The target is a DUF5615 domain-containing protein from Ekhidna, and the sequence used may represent a single domain of it. Its binding site spans helices, strands and the adjoining loops, a surface that mixes charged, polar and hydrophobic side chains.

Target sequence: MTKCFLKVKFIIDENISPQVAVIFRSHGLHAYHINEMKSNKKQRVKDDQLRSLTIHKGYIIVTKDDDFVKSFVSRKIPEKLIFVYGLEQKESLLTRMEEVIPDLTPLLEKHDFIEINAHEVRFPFAD

The binder is an antibody Fv, with residues numbered sequentially along each chain.

Starting design: VH: QVQLQQSDAELVKPGASVKISCKASGYTFTIEYMHWVKQKPEQGLEWIGYINPDFGITKYNEKFKGKATLTADKSSSTAYMQLNSLTSEDSAVYFCKMNSAFYWGQGTTLTVSS VL: DIVMTQSQKFMSTSLGNRVSVTCKASQNIYKVLAWFQQKPGQSPKTLIYSATYRLSGVPDRFTGSGSGTDFTLTINNVQSEDLAEYFCQQFFLTPLTFGGGTKLEIK

Structure prediction before any mutation:
């Protein structure tokens, strides 16, 4: 279990609280918030740069931006995606991530795209 | 097996610099942040900072800015901490540890003595 | 900075007993806390991560519980090798901070 967590890499998109990356790491997952990957914390990372990290470095993107969903559907980039919606308050977001994280690695072995909201984990493109 | 192997104990004079190493094995070095922790007898543990070895990005506890410099060498899977302008207050055991708190190095004792 | 308080500096017990080591955070840290054990002359060894999960190889008699601000490490059926100091650490906000430690003595 612990070794499997060390092989999976996540990038938490700019529009998600940096504390999500901290919670992922506390569960043994390898995760960065995009702001932790900048030399200048105010620098914005464009979507194309983030997509490049998925292709060249194998990162799974966690995002609230549905442009990544459109890109996943049309071009299969990123190859694996976690889309978060309906979790606007920081405390509900962090609590929900704590609930879901133990299941993520097994789910990502079976699914390339996972949706997470306050109530469900969904697999819109299963089978 | 994951292992963090630190360099040997150091005895140095005040004003000197020292560079402590932490060699990682048993996992992909670039996947995890590396943290450094100071332990003084009877004063407990203090977090010094971390390095992201994939991108070279560091973060420091304000108390150690200017004192400690963290670097990493991907090719040798080794993290380094340099301590500058040493005083007796820097005498301590220093640990490297993985970000997820899973594994600690064995510690490196630094003694700063005139 | 988040202050981590371990109110008991020393605890004394007998083999086979159950002991609980407590740790209190000065603000909500969710479950972003680890427990570690340090024996004299040794480096710390992680027991519990994310407040409740045992690291591989840690005996089942060690359990972690709590969330938010109040956390507990419970040692069931205390063994002689459990003579050590126990620390909590929060990973929620930098600077990362440690509890002051609890030394367990076995009669």
């Amino acid at each position: 279990m612990t070794k499997c967590f060390l092989k999976v890499k996540f990038i938490i998109d700019e529009n998600i609280s940096p504390q999500v990356a901290v919670i992922f790491r506390s569960h043994g997952l390898h995760a960065y918030h995009i702001n932790e990957m900048k030399s200048n914390k105010k620098q914005r990372v464009k979507d194309d740069q983030l997509r490049s990290l998925t292709i060249h470095k194998g990162y799974i993107i966690v995002t609230k931006d549905d442009d990544f969903v459109k890109s996943f559907v049309s071009r299969k980039i990123p190859e694996k995606l976690i889309f978060v919606y309906g979790l606007e308050q920081k405390e509900s977001l962090l609590t929900r991530m704590e609930e879901v994280i133990p299941d993520l690695t097994p789910l990502l072995e079976k699914h390339d795209f996972i949706e997470i909201n306050a109530h469900e984990v969904r697999f819109p493109f299963a089978d | 097996q994951v292992q963090l192997q630190q360099s040997d104990a150091e005895l140095v004079k005040p004003g000197a610099s020292v560079k402590i190493s932490c060699k990682a094995s048993g996992y992909t070095f670039t996947i995890e942040y590396m943290h450094w922790v100071k332990q003084k007898p009877e004063q407990g543990l203090e977090w010094i900072g971390y390095i992201n070895p994939d991108f070279g990005i560091t973060k420091y506890n304000e108390k150690f800015k200017g004192k400690a410099t963290l670097t990493a060498d991907k090719s040798s899977s080794t993290a380094y901490m340099q301590l500058n302008s040493l005083t007796s207050e820097d005498s301590a055991v220093y640990f490297c540890k993985m970000n997820s708190a899973f594994y600690w190095g064995q510690g490196t004792t630094l003694t700063v003595s005139s | 900075d988040i202050v981590m308080t371990q109110s008991q500096k020393f605890m004394s017990t007998s083999l086979g007993n159950r002991v609980s080591v407590t740790c209190k955070a000065s603000q909500n840290i969710y479950k972003v806390l680890a427990w570690f054990q340090q024996k004299p002359g040794q480096s710390p060894k992680t027991l519990i991560y994310s407040a409740t999960y045992r690291l591989s190889g840690v005996p089942d008699r060690f359990t972690g519980s709590g969330s938010g601000t109040d956390f507990t490490l419970t040692i069931n059926n205390v063994q002689s090798e459990d003579l050590a100091e126990y620390f909590c650490q929060q990973f929620f906000l930098t600077p990362l901070t440690f509890g002051g430690g609890t030394k367990l003595e076995i009669k």

All structures and outcomes here come from a predictive model, and none has been tested by experiment.

In the starting complex, VH faces the target's His30–Tyr32 strand and the loop from Glu36 to Ser39. VL lies against the helix running through Gln19 and His27 and reaches Leu94 on another helix. Each mutant is made from the running best and compared with it.

## Mutant 1: VH 33 and VL 31

Tryptophan in place of VH Tyr33 (CDR-H1), together with leucine in place of VL Lys31 (CDR-L1), is predicted to diminish binding greatly. The starting design remains the running best.

Tyr33 lies against target Arg25 and Tyr32 and hydrogen bonds to Glu36, while Lys31 only grazes target Glu98. The model cannot place the mutant reliably, so its contacts are unknown. An indole may be too bulky for the tyrosine's space, and leucine removes a positive charge near an acid, but the two effects cannot be separated.

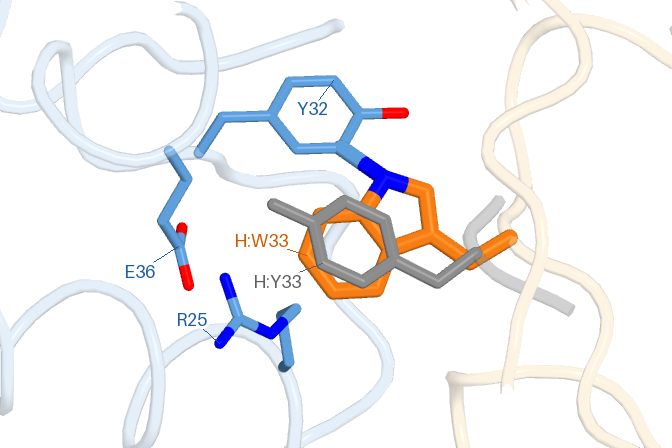
Tryptophan in place of VH Tyr33 near target Arg25, Tyr32 and Glu36, with the old side chain gray, the new one orange and target residues blue. In every panel, a dashed line is a polar contact in that particular model; the discussion ignores those that don't recur across predictions.

## Mutant 2: VH 31 and 58

With phenylalanine in place of VH Ile31 (CDR-H1) and alanine in place of VH Thr58 (CDR-H2), the mutant is less likely to bind, by the model. Neither edit is kept.

Phenylalanine preserves the isoleucine's packing against target Lys7, Lys9 and His30, and its backbone hydrogen bond to His30. The larger side chain also reaches Leu6. Position 58 has no persistent contact with the target before or after. These contacts do not explain the decline.

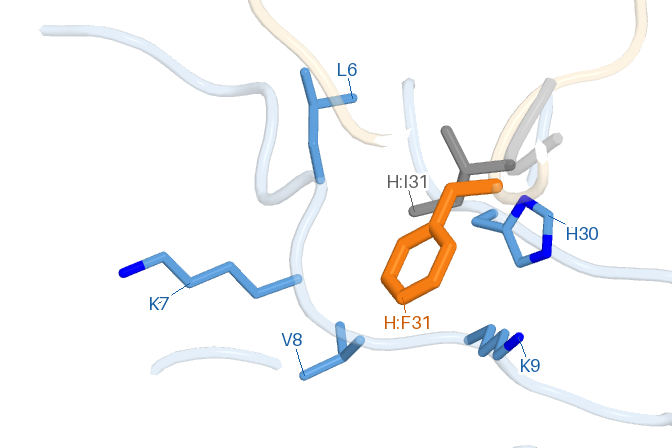
Phenylalanine in place of VH Ile31, with target Leu6, Lys7, Lys9 and His30.

## Mutant 3: VH 27, VL 91 and 92

This mutant has leucine in place of VH Tyr27 (CDR-H1) and, in CDR-L3, tryptophan in place of VL Phe91 and alanine in place of VL Phe92. The combination is predicted to be strongly deleterious and is dropped.

Tyr27 and Phe91 merely brush target Leu6 and Val22, respectively, whereas Phe92 rests on Gln19 and Leu94. No dependable complex emerges for the mutant. Removing the Phe92 ring plausibly costs hydrophobic contact, though crowding by tryptophan or a change in CDR-H1 could also contribute.

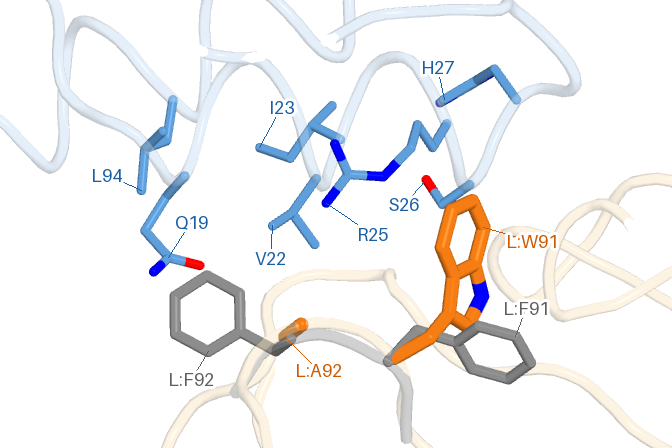
Tryptophan in place of VL Phe91 and alanine in place of VL Phe92, overlaid on the earlier design's pose near target Gln19, Val22, Ser26 and Leu94.

## Mutant 4: VH 99 and 100

Glutamate in place of VH Asn99 and proline in place of VH Ser100, both in CDR-H3, are together predicted to boost binding. The mutant becomes the running best.

The original residues make only glancing contact with target Arg25. Now both pack against it, and Glu99 forms a salt bridge with it. Arginine offers a charged tip for a carboxylate and an aliphatic stem for a nonpolar neighbour, so the pair suits it well. Proline may also stiffen the short loop. The gain probably reflects this closer engagement, although neither edit is tested alone.

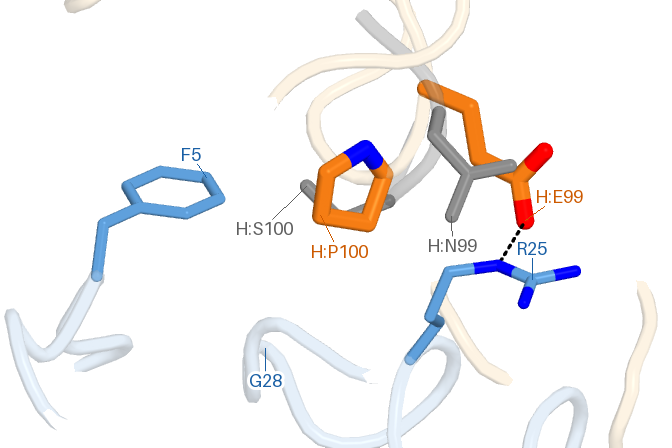
Glutamate in place of VH Asn99 and proline in place of VH Ser100, with target Phe5, Arg25 and Gly28.

## Mutant 5: VH 31 and 54

Asparagine in place of VH Ile31, with tyrosine in place of VH Asp54 (CDR-H2), makes the design much less likely to bind, by the model. The running best stands.

Before the edits, Ile31 packs against target His30 and hydrogen bonds to it through the backbone, and Asp54 hydrogen bonds to target Tyr59. The mutant's position on the target is too uncertain to read. Asparagine offers less nonpolar surface than isoleucine, and tyrosine needs far more room than aspartate. Either could unsettle the interface.

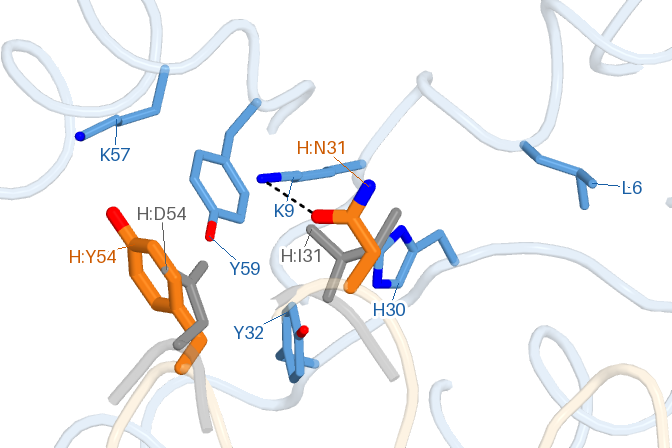
Asparagine in place of VH Ile31 and tyrosine in place of VH Asp54, with target His30, Tyr32, Lys57 and Tyr59.

## Mutant 6: VH 54, 57 and 101

Here VH carries proline in place of Asp54 and valine in place of Ile57 in CDR-H2, plus serine in place of Ala101 in CDR-H3. The set is predicted to be beneficial, and all three edits pass into the running best.

Proline gives up the hydrogen bond to target Tyr59 and lies against the Tyr32 ring. Valine keeps the isoleucine's contacts with target Glu36 and Met37 and adds Lys38. Serine makes no lasting contact, where alanine brushed target Phe5.

Unedited VH residues also engage: Tyr50 hydrogen bonds to target Glu36, Asn52 to that residue's backbone, and Glu32 packs against target His30. This suggests that CDR-H2 settles better against the target loop. Position 54 evidently need not be acidic, so bulk is a likelier concern than lost charge for the tyrosine tried there.

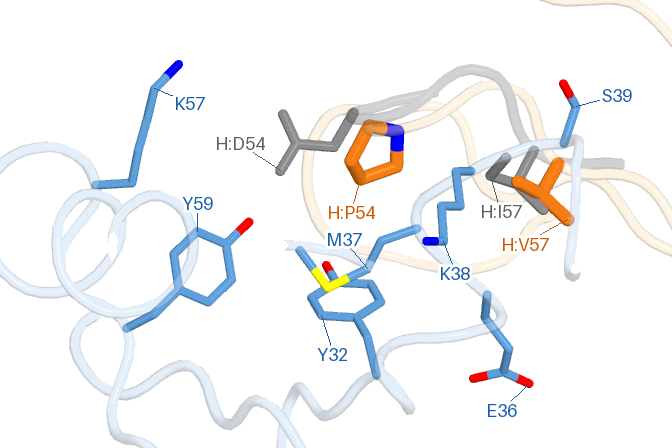
Proline in place of VH Asp54 and valine in place of VH Ile57, with target Tyr32, Glu36, Met37, Lys38 and Tyr59.

## Mutant 7: VH 33 and VL 30

The predicted effect of phenylalanine in place of VH Tyr33 and methionine in place of VL Tyr30 (CDR-L1) is neutral. The running best is unchanged.

Phenylalanine keeps the ring against target Arg25, Tyr32 and Glu36 but lacks the hydroxyl that hydrogen bonds to Arg25 and Glu36. The bond from VH Tyr50 to Glu36 also disappears, and VH Asn52 takes over from Pro54 against target Tyr32. Flexible methionine retains the contact with target Leu94 and extends to Ile23 and Glu98. The extra packing may offset the polar losses, or both may matter little.

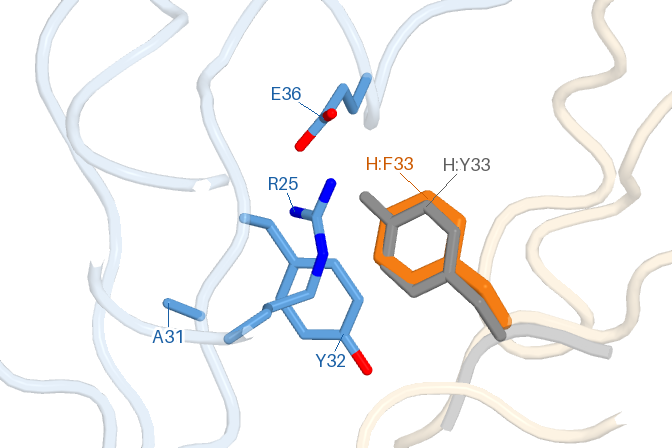
Phenylalanine in place of VH Tyr33, with target Arg25, Ala31, Tyr32 and Glu36.

## Mutant 8: VH 33 and VL 31

Pairing phenylalanine in place of VH Tyr33 with arginine in place of VL Lys31 leaves the design about as likely to bind, by the model. The edits are not adopted.

The VH contacts shift as in the previous mutant. Arginine, like lysine, keeps a positive charge at target Glu98, packs against it and makes a backbone hydrogen bond to it. With so conservative a partner edit, the result suggests that the ring at VH 33 matters more than its hydroxyl.

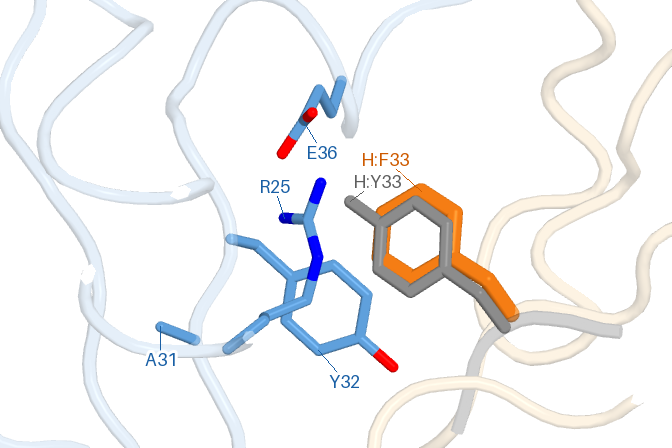
Phenylalanine in place of VH Tyr33, shown among target Arg25, Tyr32 and Glu36.

## Mutant 9: VH 32 and 33

Aspartate in place of VH Glu32 (CDR-H1), alongside phenylalanine in place of VH Tyr33, is predicted to be neutral and does not displace the running best.

The shorter acid still packs against and hydrogen bonds to target His30, and now does the same with Tyr32. Meanwhile VH Ile31 loses its backbone bond to target Tyr32, and the changes previously seen with Phe33 recur. Hydrogen bonds appear to be traded with little net effect, and either acid seems to suit this strand.

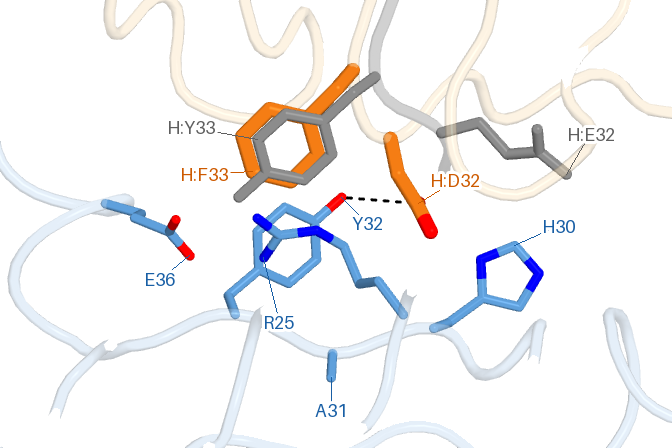
Aspartate in place of VH Glu32 and phenylalanine in place of VH Tyr33, with target Arg25, His30, Tyr32 and Glu36.

## Mutant 10: VH 31, VL 91 and 93

Phenylalanine in place of VH Ile31 is combined with leucine in place of VL Phe91 and serine in place of VL Leu93 (CDR-L3). Predicted binding hardly changes, and the running best stays.

Phe31 reproduces the isoleucine's packing against target Lys9 and His30 and its backbone bond to Tyr32, so phenylalanine seems tolerable here despite mutant 2. Leu91 gives up contact with target Ser26 and only skims Val22. Serine, like the leucine before it, scarcely reaches target Gln19, and VL Phe92 loses a backbone bond to that residue. These losses apparently cost little in this combination.

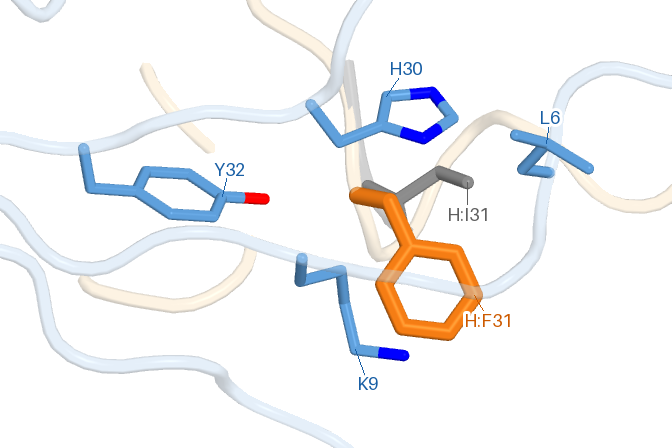
Phenylalanine in place of VH Ile31, with target Leu6, Lys9, His30 and Tyr32.

## Mutant 11: VH 53 and VL 93

With leucine in place of VH Pro53 (CDR-H2) and asparagine in place of VL Leu93, the design is more likely to bind, by the model. It takes over as the running best.

Asn93 turns a marginal contact with target Gln19 into a hydrogen bond, although VL Phe92 loses its backbone bond there. Amides pair readily, and asparagine reaches farther than the serine that made no such bond. Position 53 has no stable target contact in either form. The new bond is the visible explanation, but replacing proline could also help by relaxing CDR-H2.

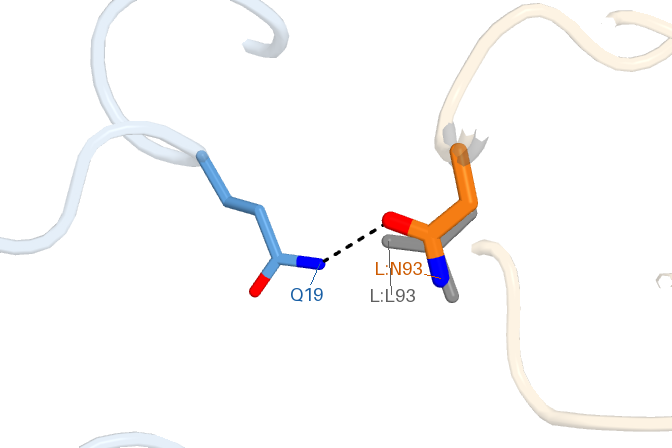
Asparagine in place of VL Leu93, beside target Gln19.

## Mutant 12: VH 100, VL 50 and 92

Threonine in place of VH Pro100, asparagine in place of VL Ser50 (CDR-L2) and serine in place of VL Phe92 are jointly predicted to diminish binding. None is carried forward.

Threonine keeps the proline's contacts with target Gly28 and His30 but leaves Arg25. Asn50 packs against target Ser26 and His27, with the hydrogen bond moving from His27 to Ser26. Ser92 hydrogen bonds to target Gln19 but gives up the ring's packing on Gln19 and Leu94.

Elsewhere, VH Glu32 lets go of target His30, while VH Ile31 gains a backbone bond to His30 and VL Asn28 bonds to target Glu91. The added polar contacts apparently fail to compensate for what is lost.

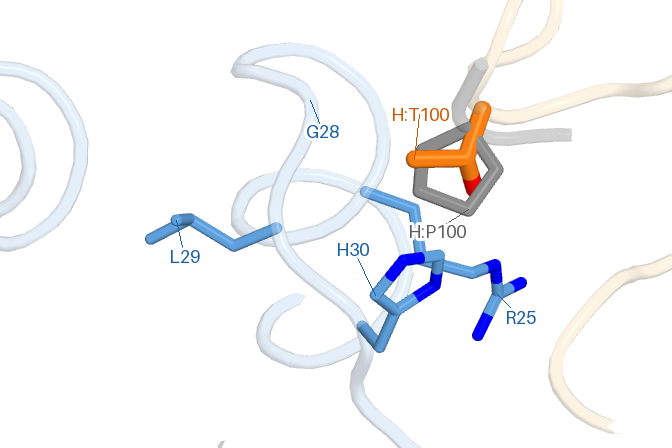
Threonine in place of VH Pro100, with target Arg25, Gly28, Leu29 and His30.

## Mutant 13: VH 33 and VL 92

A mutant with phenylalanine in place of VH Tyr33 and threonine in place of VL Phe92 is less likely to bind, by the model, and is set aside.

Phe33 again keeps its packing, while the hydroxyl's bonds and the VH Tyr50 bond to target Glu36 vanish. Thr92 makes a backbone bond to target Gln19 but no longer packs on it or on Leu94. Fresh contacts elsewhere with target Ile23, Ser26 and His27 do not make up the difference. Since Phe33 appears in several neutral mutants, the missing VL ring is the likelier cause.

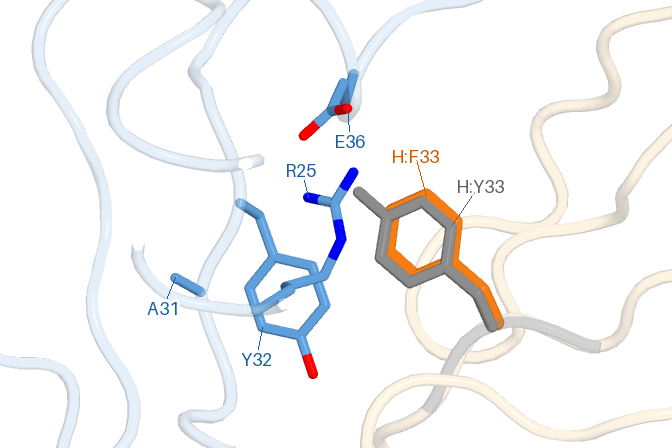
Phenylalanine in place of VH Tyr33, next to target Arg25, Ala31, Tyr32 and Glu36.

## Mutant 14: VH 33 and VL 31

Glutamate in place of VH Tyr33, with valine in place of VL Lys31, is predicted to be severely deleterious. The running best is retained.

The model finds no convincing arrangement for this mutant. Glutamate might pair with target Arg25, but it removes the ring and would bring a negative charge close to target Glu36. Valine removes the long, positive side chain lying on target Glu98. As in mutant 1, both positions change, so the loss cannot be assigned to one.

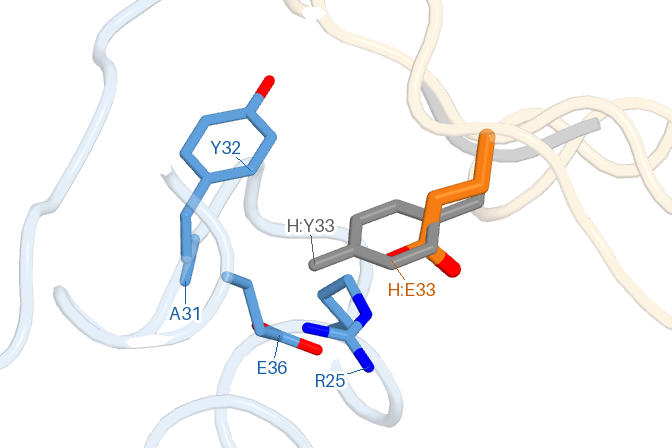
Glutamate in place of VH Tyr33, overlaid on the earlier design's pose with target Arg25, Tyr32 and Glu36.

## Mutant 15: VH 33 and 52, VL 30

This mutant has phenylalanine in place of VH Tyr33, aspartate in place of VH Asn52 (CDR-H2) and isoleucine in place of VL Tyr30. Predicted binding diminishes sharply, and the edits are discarded.

Ile30 preserves the packing on target Leu94 and Glu98, and Phe33 again packs without the hydroxyl's bonds. Asp52 loses the hydrogen bond to the backbone of target Glu36 and rests on Tyr32 instead. VH Ile31 and Glu32 lose bonds to the target strand, despite gains elsewhere at target Ser26 and Glu91. Aspartate is the leading suspect, since it cannot donate a hydrogen bond as asparagine can and adds negative charge near Glu36, but it is not tested alone.

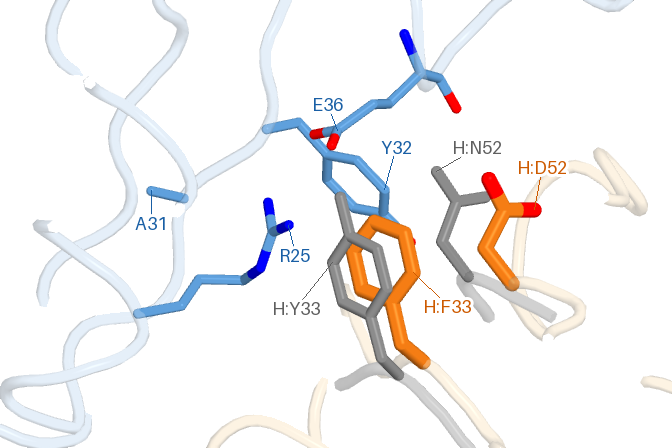
Phenylalanine in place of VH Tyr33 and aspartate in place of VH Asn52, with target Arg25, Tyr32 and Glu36.

## The resulting design

Mutant 11 is the best design overall. By the model, it is far more likely to bind than the starting design, and its interface is predicted with confidence. It carries the edits of mutants 4, 6 and 11: VH Leu53, Pro54, Val57, Glu99, Pro100 and Ser101, and VL Asn93.

Final design: VH: QVQLQQSDAELVKPGASVKISCKASGYTFTIEYMHWVKQKPEQGLEWIGYINLPFGVTKYNEKFKGKATLTADKSSSTAYMQLNSLTSEDSAVYFCKMEPSFYWGQGTTLTVSS VL: DIVMTQSQKFMSTSLGNRVSVTCKASQNIYKVLAWFQQKPGQSPKTLIYSATYRLSGVPDRFTGSGSGTDFTLTINNVQSEDLAEYFCQQFFNTPLTFGGGTKLEIK

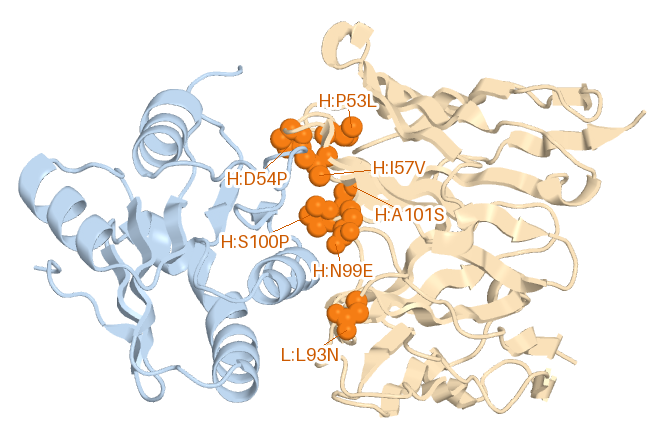
The whole final complex, with the target pale blue, the binder pale orange and side chains that differ from the start as orange spheres.

## What the target asks of a binder

Around target Arg25, the predictions favor an acid at VH 99 with proline at VH 100, and a ring of tyrosine's size at VH 33, whose hydroxyl seems optional. Along the target's His30–Tyr32 strand, they favor a hydrophobic residue at VH 31 and an acid at VH 32. Target Glu36 is met by neutral hydrogen-bonding groups at VH Tyr50 and Asn52. Compact Pro54 and Val57, with Phe55 between them, cover target Tyr32 and the neighbouring loop.

On the helices, the predictions favor phenylalanine at VL 92 against target Gln19 and Leu94, with an amide at VL 93 to bond to Gln19. VL 30 appears to accept tyrosine or methionine, and VL 31 lysine or arginine beside target Glu98. VL Tyr49, Ser50 and Tyr53 surround target His27.

The predictions disfavor mutants that put an acid near target Glu36 at VH 33 or 52, shrink VL 92, or make VL 31 hydrophobic. They also disfavor those with tryptophan at VH 33, or with asparagine at VH 31 and tyrosine at VH 54. Because every mutant combines edits, these preferences for individual positions remain inferences.